A nanobody against a Champsocephalus pyrin domain-containing protein

The starting design was a nanobody (VHH) of 115 residues, modelled against a pyrin domain-containing protein from Champsocephalus. The structures and binding changes described here were all computed, and none was measured.

Target sequence: MVDKLLLGTLEDLDKGDFGTFKGFLSQENLDGVKPIAVSKLEDASRGQTVTRMTRSYGGEMAVEVAVKILKEMSNMKAAEKLTKKYAGAVDVS

Starting design: QVQLVESGGALVQPGGSLRLSCAASGFTYIIYLMRWYRQAPGKEREWVAGMISVVGKTSYEDSVKGRFTISRDDARNTVYLQMNSLKPEDTAVYYCNVRSLSEYWGQGTQVTVSS

Computed backbone of the complex, before any changes:
Amino acid sequence: MVDKLLLGTLEDLDKGDFGTFKGFLSQENLDGVKPIAVSKLEDASRGQTVTRMTRSYGGEMAVEVAVKILKEMSNMKAAEKLTKKYAGAVDVS
Amino acid sequence: QVQLVESGGALVQPGGSLRLSCAASGFTYIIYLMRWYRQAPGKEREWVAGMISVVGKTSYEDSVKGRFTISRDDARNTVYLQMNSLKPEDTAVYYCNVRSLSEYWGQGTQVTVSS
């Protein structure tokens, strides 16, 4: 479920924005985000990137990280869309 | 060194109010799920309230709905449980629980509701 949400989000990004998104995943200065090594991302497809995020963070944290990165990119439309879809799917208990 | 420290537990009369605090320190990574549990003497620990960070979605156990409110101060990295209209059956040790890369528990704070 989370994998589908993340994949849909990355598939909606054009090539340039997807590259920028991957760049943020490897940066050490994103508050609260564990970086993913550049070597694991540089040739990664959108699907491979989702897998590497969920392996690094777990499903729920991967969504939190994705929303944070989209906001850092000033892509508020994508951030809000992912947030709304996630809110409909997540169990708080 | 990650730590969760609850405070605010006290003895209070029925109908009273308390606010519990859970201060999180030493966390490097995002805390995405925050919960309160409670355990009454001789009973199993039970979930009371929860909150998902990015969406602000909250949920409550049925017996506390309308009386308890979970909230967060992002600037202070602190989770709260506002407890109103307290009843004797709310008497328990209250535990803070969070998820980041792992799950973490606080030490608990005692709430006693008695005449």

Residues are numbered sequentially along each chain, not by an antibody scheme. In CDR1, Tyr29 and Ile30 lay along the target's Gly32 to Lys34 loop, while Tyr32 rested on its helical residues Glu60, Met61 and Glu64. Leu101 of CDR3 met target Tyr57 and Met61. CDR2 reached from target Glu64, across the helix bearing Tyr86 and Ala87, to Val90 and Val92 in the target's tail. Framework Trp47 touched Ser93 at the tip of that tail.

With L33F in CDR1, the binder's predicted hold on the target loosened greatly. Leu33 had rested against target Val92, and with phenylalanine there the binder could not be placed reliably. The ring may have been too bulky to fit beside the tail.

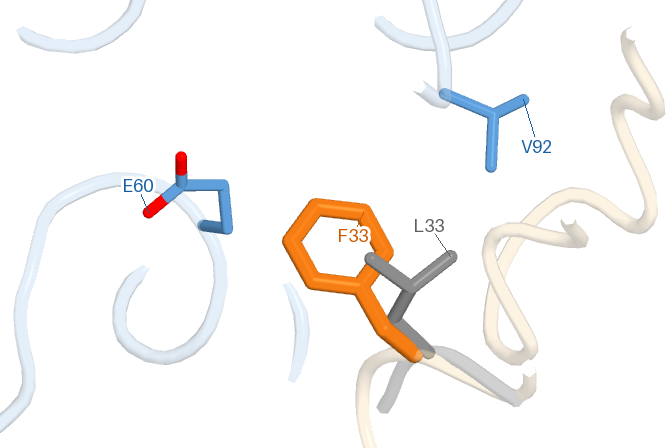
L33F near target Glu60 and Val92, with the old side chain in gray, the new one in orange and target residues in blue. Throughout, dashed lines are the polar contacts of just the one model drawn; the text goes by what most predictions agree on, which may be fewer bonds.

The V54I variant, in CDR2, showed essentially unchanged predicted binding. Isoleucine covered target Glu64, Val67 and Tyr86 as valine had, though without the backbone hydrogen bond to Glu64. The extra carbon found no new partner, and valine stayed.

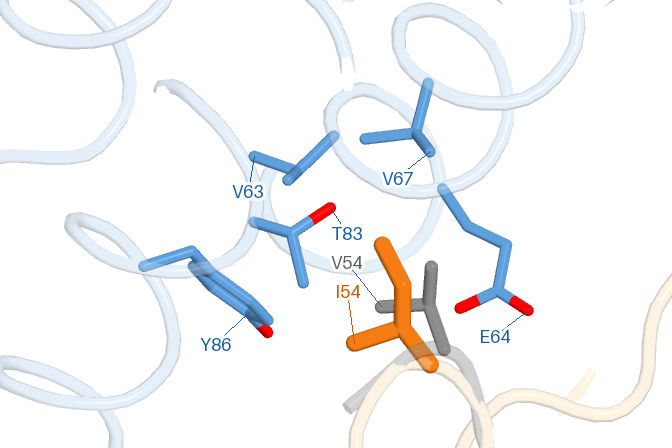
V54I with target Glu64, Val67, Thr83 and Tyr86.

For Y29F/I52L/S53L, the computed effect on binding was strongly unfavorable. Tyr29 had lain on the target's Gly32 loop and Ile52 on its Val90 and Val92, while Ser53 had grazed its Glu64. No dependable arrangement emerged for this design, so the loss could not be traced to one replacement.

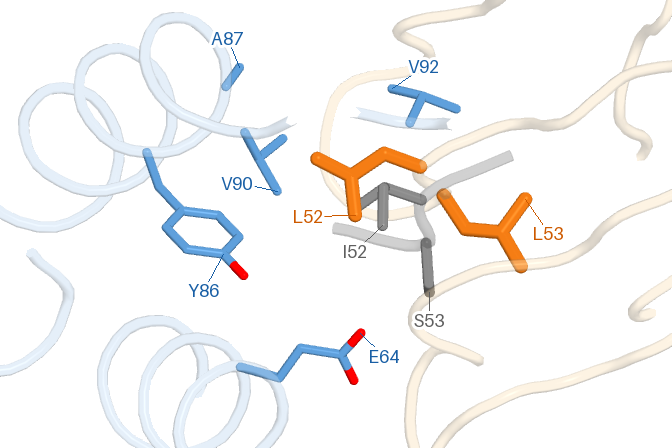
I52L and S53L with target Glu64, Tyr86, Val90 and Val92.

Upon I52L/S59G/L101F, the complex was predicted to form more readily, and this became the working design. Leu52 lay against target Tyr86 and Val92, Gly59 gave up most of serine's contact with Val92, and Phe101 added target Lys34 to Tyr57 and Met61. An aromatic ring plausibly suited that patch of tyrosine, methionine and the aliphatic stem of a lysine, although the three replacements shared the credit. Elsewhere, Ile30 reached target Met61, Trp47 reached target Val92, and the Val55 backbone bonded to target Glu64, while Val54 left target Tyr86.

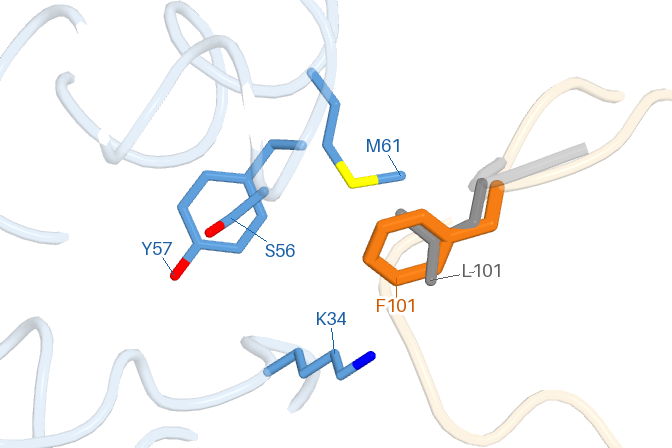
L101F with target Lys34, Ser56, Tyr57 and Met61.

V54E was evaluated on that background, and the prediction was strongly unfavorable. Valine had lain against target Glu64, Val67 and Lys68, with its backbone bonded to Glu64. Glutamate met only target Thr83, and the whole binder shifted, taking Tyr29 off the target's Gly32 loop and onto its Met61. A carboxylate was probably unwelcome so near the acidic Glu64.

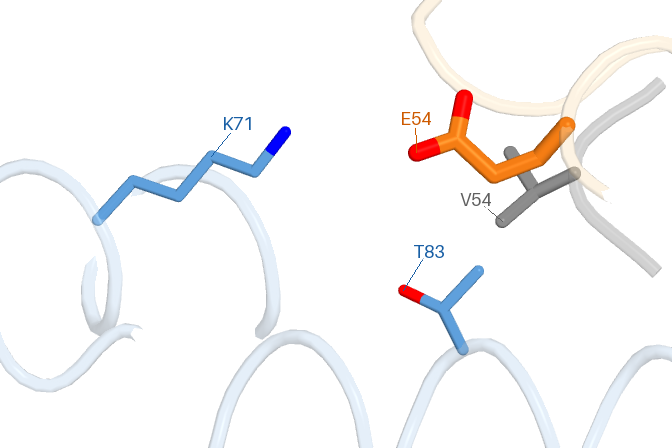
V54E with target Lys71 and Thr83, the old binder superimposed on the new pose.

With F101V, the modelled grip on the target weakened sharply. The ring had spanned target Lys34, Tyr57 and Met61, whereas valine only brushed Met61. The short, branched side chain apparently could not reach across this patch.

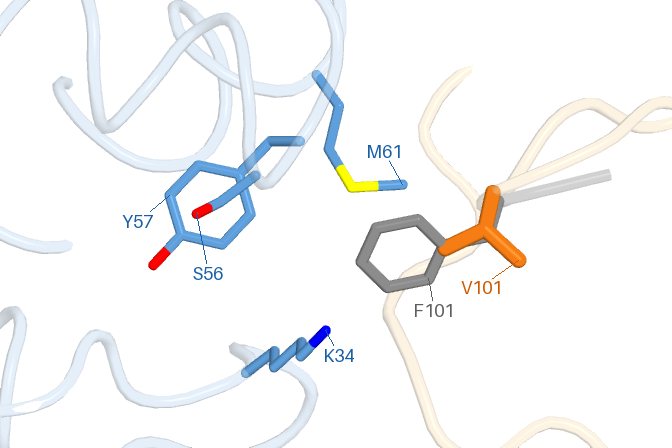
F101V with target Lys34, Ser56, Tyr57 and Met61.

The S53T variant showed better predicted binding and was carried forward. Serine and threonine at this CDR2 position both made only glancing contact with target Glu64, so the contacts did not explain the gain. The branched side chain may have helped set the shape of the loop.

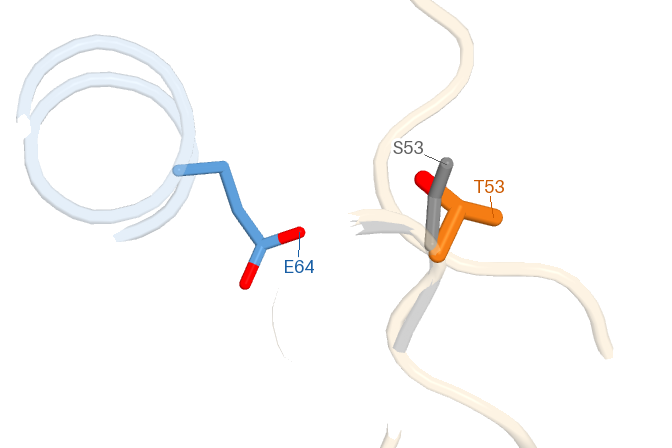
S53T beside target Glu64.

For I30F, the computed effect was favorable, and the replacement joined the working design. Isoleucine had touched target Gly32 and Met61. Phenylalanine kept both, along with the main-chain hydrogen bond to Gly32, and extended to target Val33, Glu64, Val65 and Lys68, while binder Tyr29 gave up Val33. The ring seemed to fill space between the target's loop and helix that isoleucine had left open.

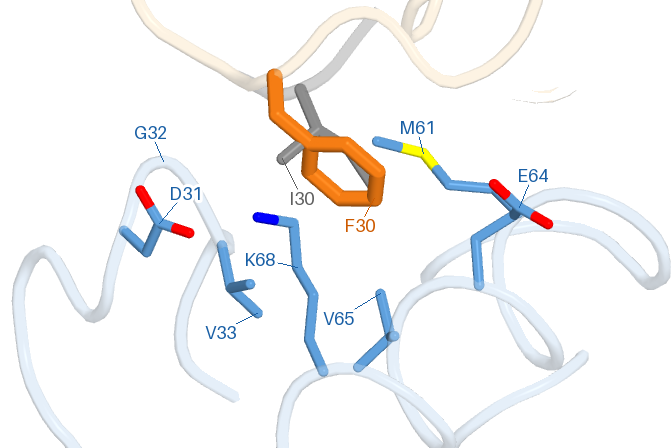
I30F with target Gly32, Val33, Met61, Glu64, Val65 and Lys68.

Upon K57Y in CDR2, the complex was expected to form less readily. Lysine had donated hydrogen bonds to the target backbone at Ala87 and Val90. Tyrosine lay against both residues and Val92 but made neither bond. Gains elsewhere, including a bond from Trp47 to the backbone of target Val92, did not compensate, which suggested that lysine's polar tip was worth more than added surface.

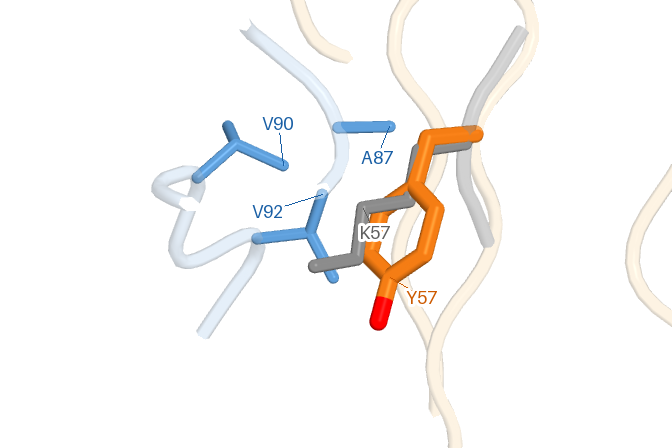
K57Y with target Ala87, Val90 and Val92.

When R35I/V55I/K57A was assessed, the computed verdict was strongly unfavorable. Arg35 had bonded to the backbone of target Ser93, and Ile35 found no lasting partner. Ala57 only skimmed target Ala87 and Val92. Ile55 picked up target Val67 and Thr83 but lost Ala87 and its backbone bond to Glu64. Hydrogen bonds thus vanished at all three sites, and their separate costs could not be told apart.

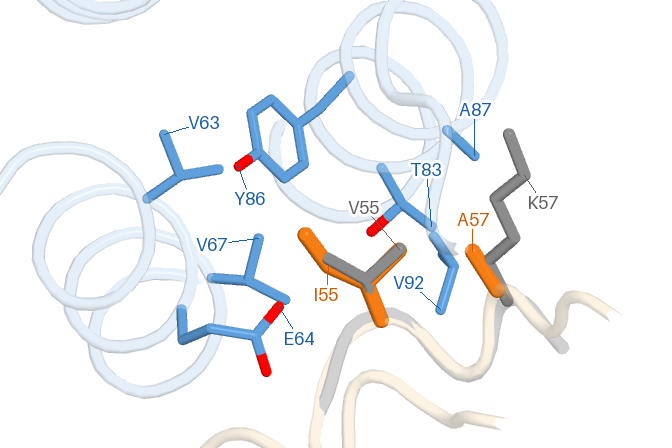
V55I and K57A with target Glu64, Val67, Thr83, Tyr86, Ala87 and Val92.

With G50D in CDR2, the predicted hold became much looser. Glycine had sat just within reach of target Val92, and aspartate instead grazed target Ser93. Trp47 lost its contact with Val92, although Lys57 gained a salt bridge to target Asp91. A charged side chain where there had been none probably disturbed the seating of the tail.

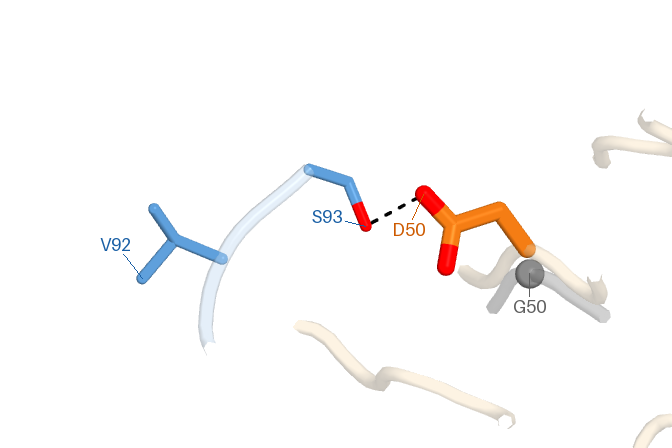
G50D with target Val92 and Ser93.

The Y32F/L33M/V54T variant showed far poorer predicted binding, and its position on the target was uncertain. In the working design, Tyr32 had hydrogen-bonded to target Glu60, Leu33 had lightly touched target Val92, and Val54 had sat on the helix at target Glu64. Removing the tyrosine hydroxyl was one plausible cause, but the longer methionine or the more polar threonine could also have contributed.

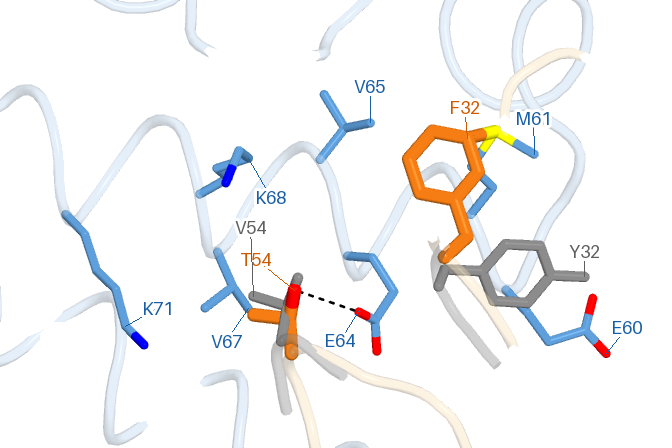
V54T and Y32F with target Glu60, Met61, Glu64, Val67 and Lys68.

For V54I, now made in the current working design, the predicted effect was unfavorable. Isoleucine retained valine's backbone bond and its contacts with target Glu64, Val67 and Lys68, but Phe30 lost target Lys68 and Val55 lost target Ala87. The same replacement had been neutral in the starting design. With Phe30 now sharing this helix, there may have been less room to spare.

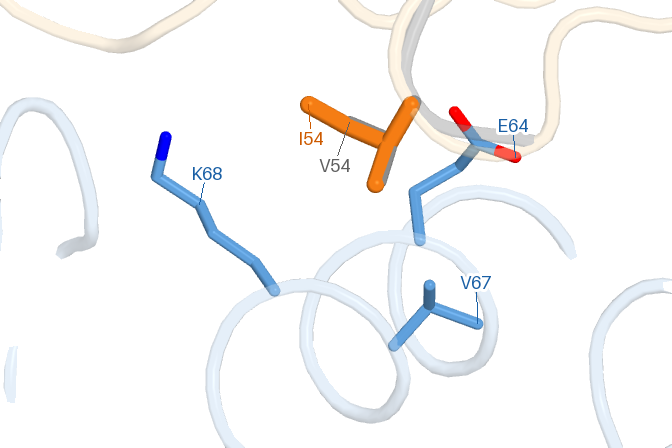
V54I with target Glu64, Val67 and Lys68.

Upon V54W, the complex was predicted to form far less readily. Valine's seat on target Glu64, Val67 and Lys68 gave way to a model with no trustworthy placement. The indole was most likely too large for a position so close to the helix.

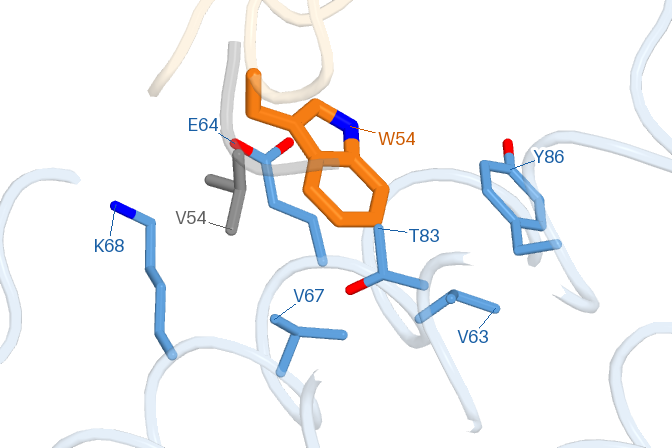
V54W with target Glu64, Val67, Lys68, Thr83 and Tyr86.

T58M was evaluated next, and the prediction was roughly neutral. Both side chains at this CDR2 position made only marginal contact with target Val92, so methionine's length apparently had little to act on. Threonine was retained.

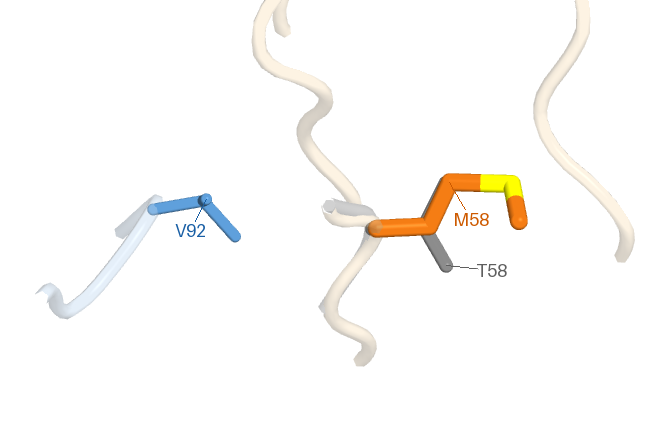
T58M beside target Val92.

With Y32D/T53G/K57R, the computed hold slackened greatly, and no reliable complex was obtained. Aspartate put a negative charge where Tyr32 had met target Glu60 and Glu64, glycine may have made CDR2 too flexible, and arginine may not have reproduced lysine's bonds to the target backbone. Any of these could have been responsible.

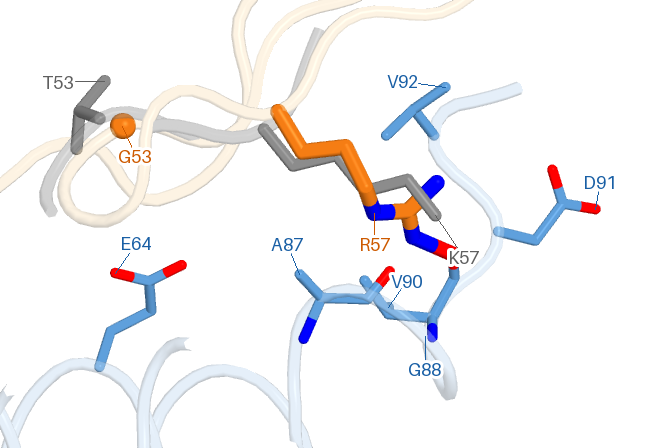
K57R and T53G with target Glu64, Ala87, Val90, Asp91 and Val92.

The T53K variant showed about the same predicted binding, and threonine stayed. Where Thr53 had only grazed target Glu64, Lys53 bonded to it through the binder's backbone. Meanwhile Tyr29 lost target Gly32 and Phe30 lost target Lys68, so the changes may have cancelled.

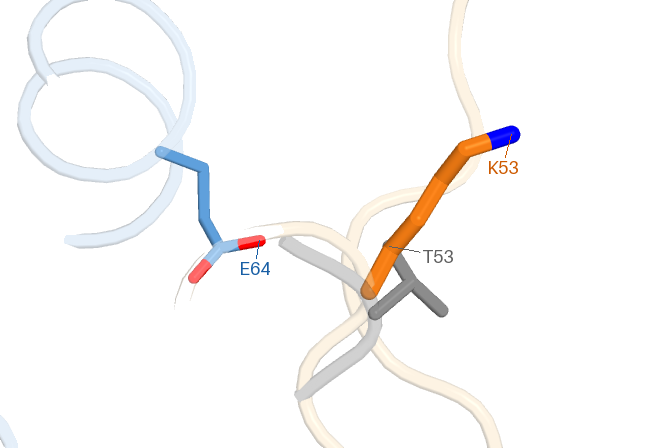
T53K beside target Glu64.

For L52A, the modelled effect on binding was strongly unfavorable. Leucine had bridged target Glu64, Tyr86, Val90 and Val92, whereas alanine scarcely reached Glu64 and Val92. Tyr32 also lost its bond to target Glu60, and new contacts from binder Tyr29, Leu33 and Trp47 did not make up the difference. Leucine appeared to act as a hydrophobic plug between the target's helices and its tail.

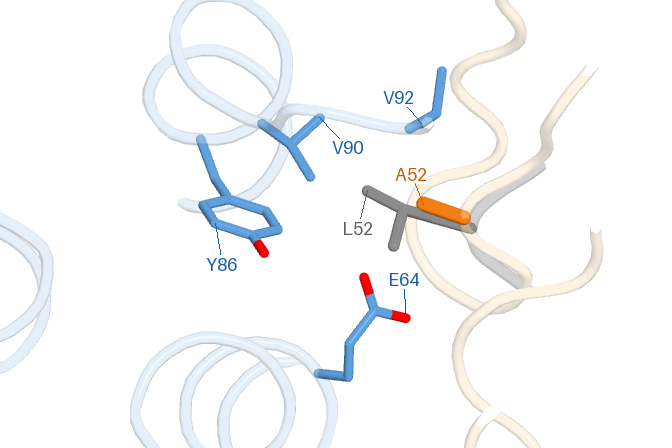
L52A with target Glu64, Tyr86, Val90 and Val92.

Upon F101W, the complex was expected to form much less readily. Tryptophan touched target Lys34, Tyr57 and Met61 just as phenylalanine had, so the contacts gave no explanation. The larger ring may have fitted the same patch less comfortably.

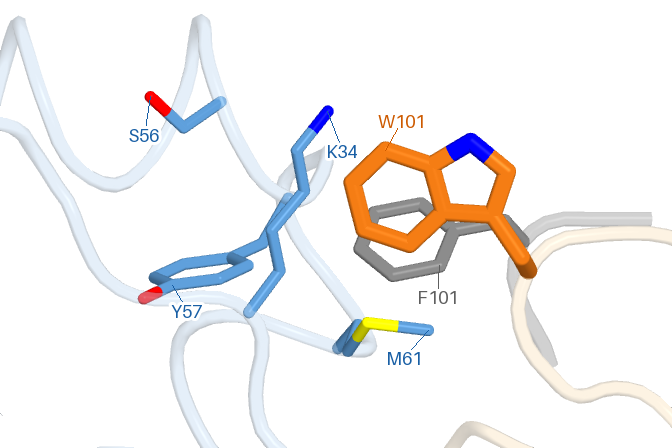
F101W with target Lys34, Ser56, Tyr57 and Met61.

The best design overall carried I30F/I52L/S53T/S59G/L101F. It was predicted to bind far better than the starting design, and its interface was modelled with confidence.

Final design: QVQLVESGGALVQPGGSLRLSCAASGFTYFIYLMRWYRQAPGKEREWVAGMLTVVGKTGYEDSVKGRFTISRDDARNTVYLQMNSLKPEDTAVYYCNVRSFSEYWGQGTQVTVSS

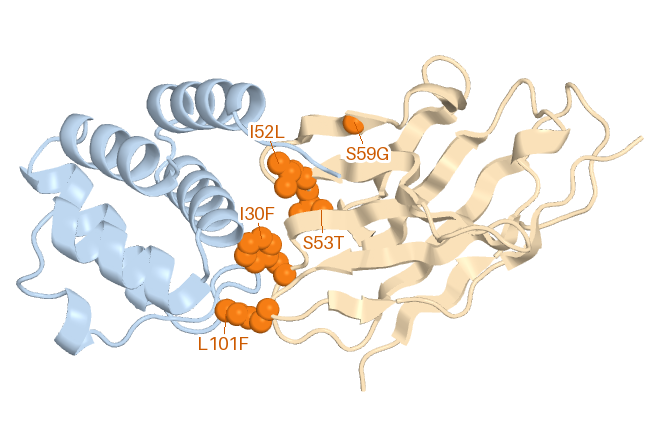
The whole final complex, with the target in pale blue, the binder in pale orange and side chains that differ from the start as orange spheres.

Taken together, the predictions favored hydrophobic side chains of well-matched size at three binder positions. Phenylalanine at 30 joined the target's Gly32 loop to the helix running through Met61 and Lys68. Phenylalanine at 101 covered target Lys34, Tyr57 and Met61, where both valine and tryptophan fared far worse. Leucine at 52 spanned target Glu64, Tyr86 and the tail valines, which alanine could not do.

Around these, the models favored keeping the hydrogen bonds from Tyr32 to target Glu60, from the backbones of Val54 and Val55 to target Glu64, and from Lys57 and Arg35 to the target's C-terminal backbone. Position 54 was best left as a compact, nonpolar valine. Threonine was preferred to serine at 53, with lysine about as good, and position 58 tolerated methionine. The replacements to avoid, by these predictions, were an acid at 50 or 54, a large ring at 33 or 54, and tyrosine in place of the binder's Lys57.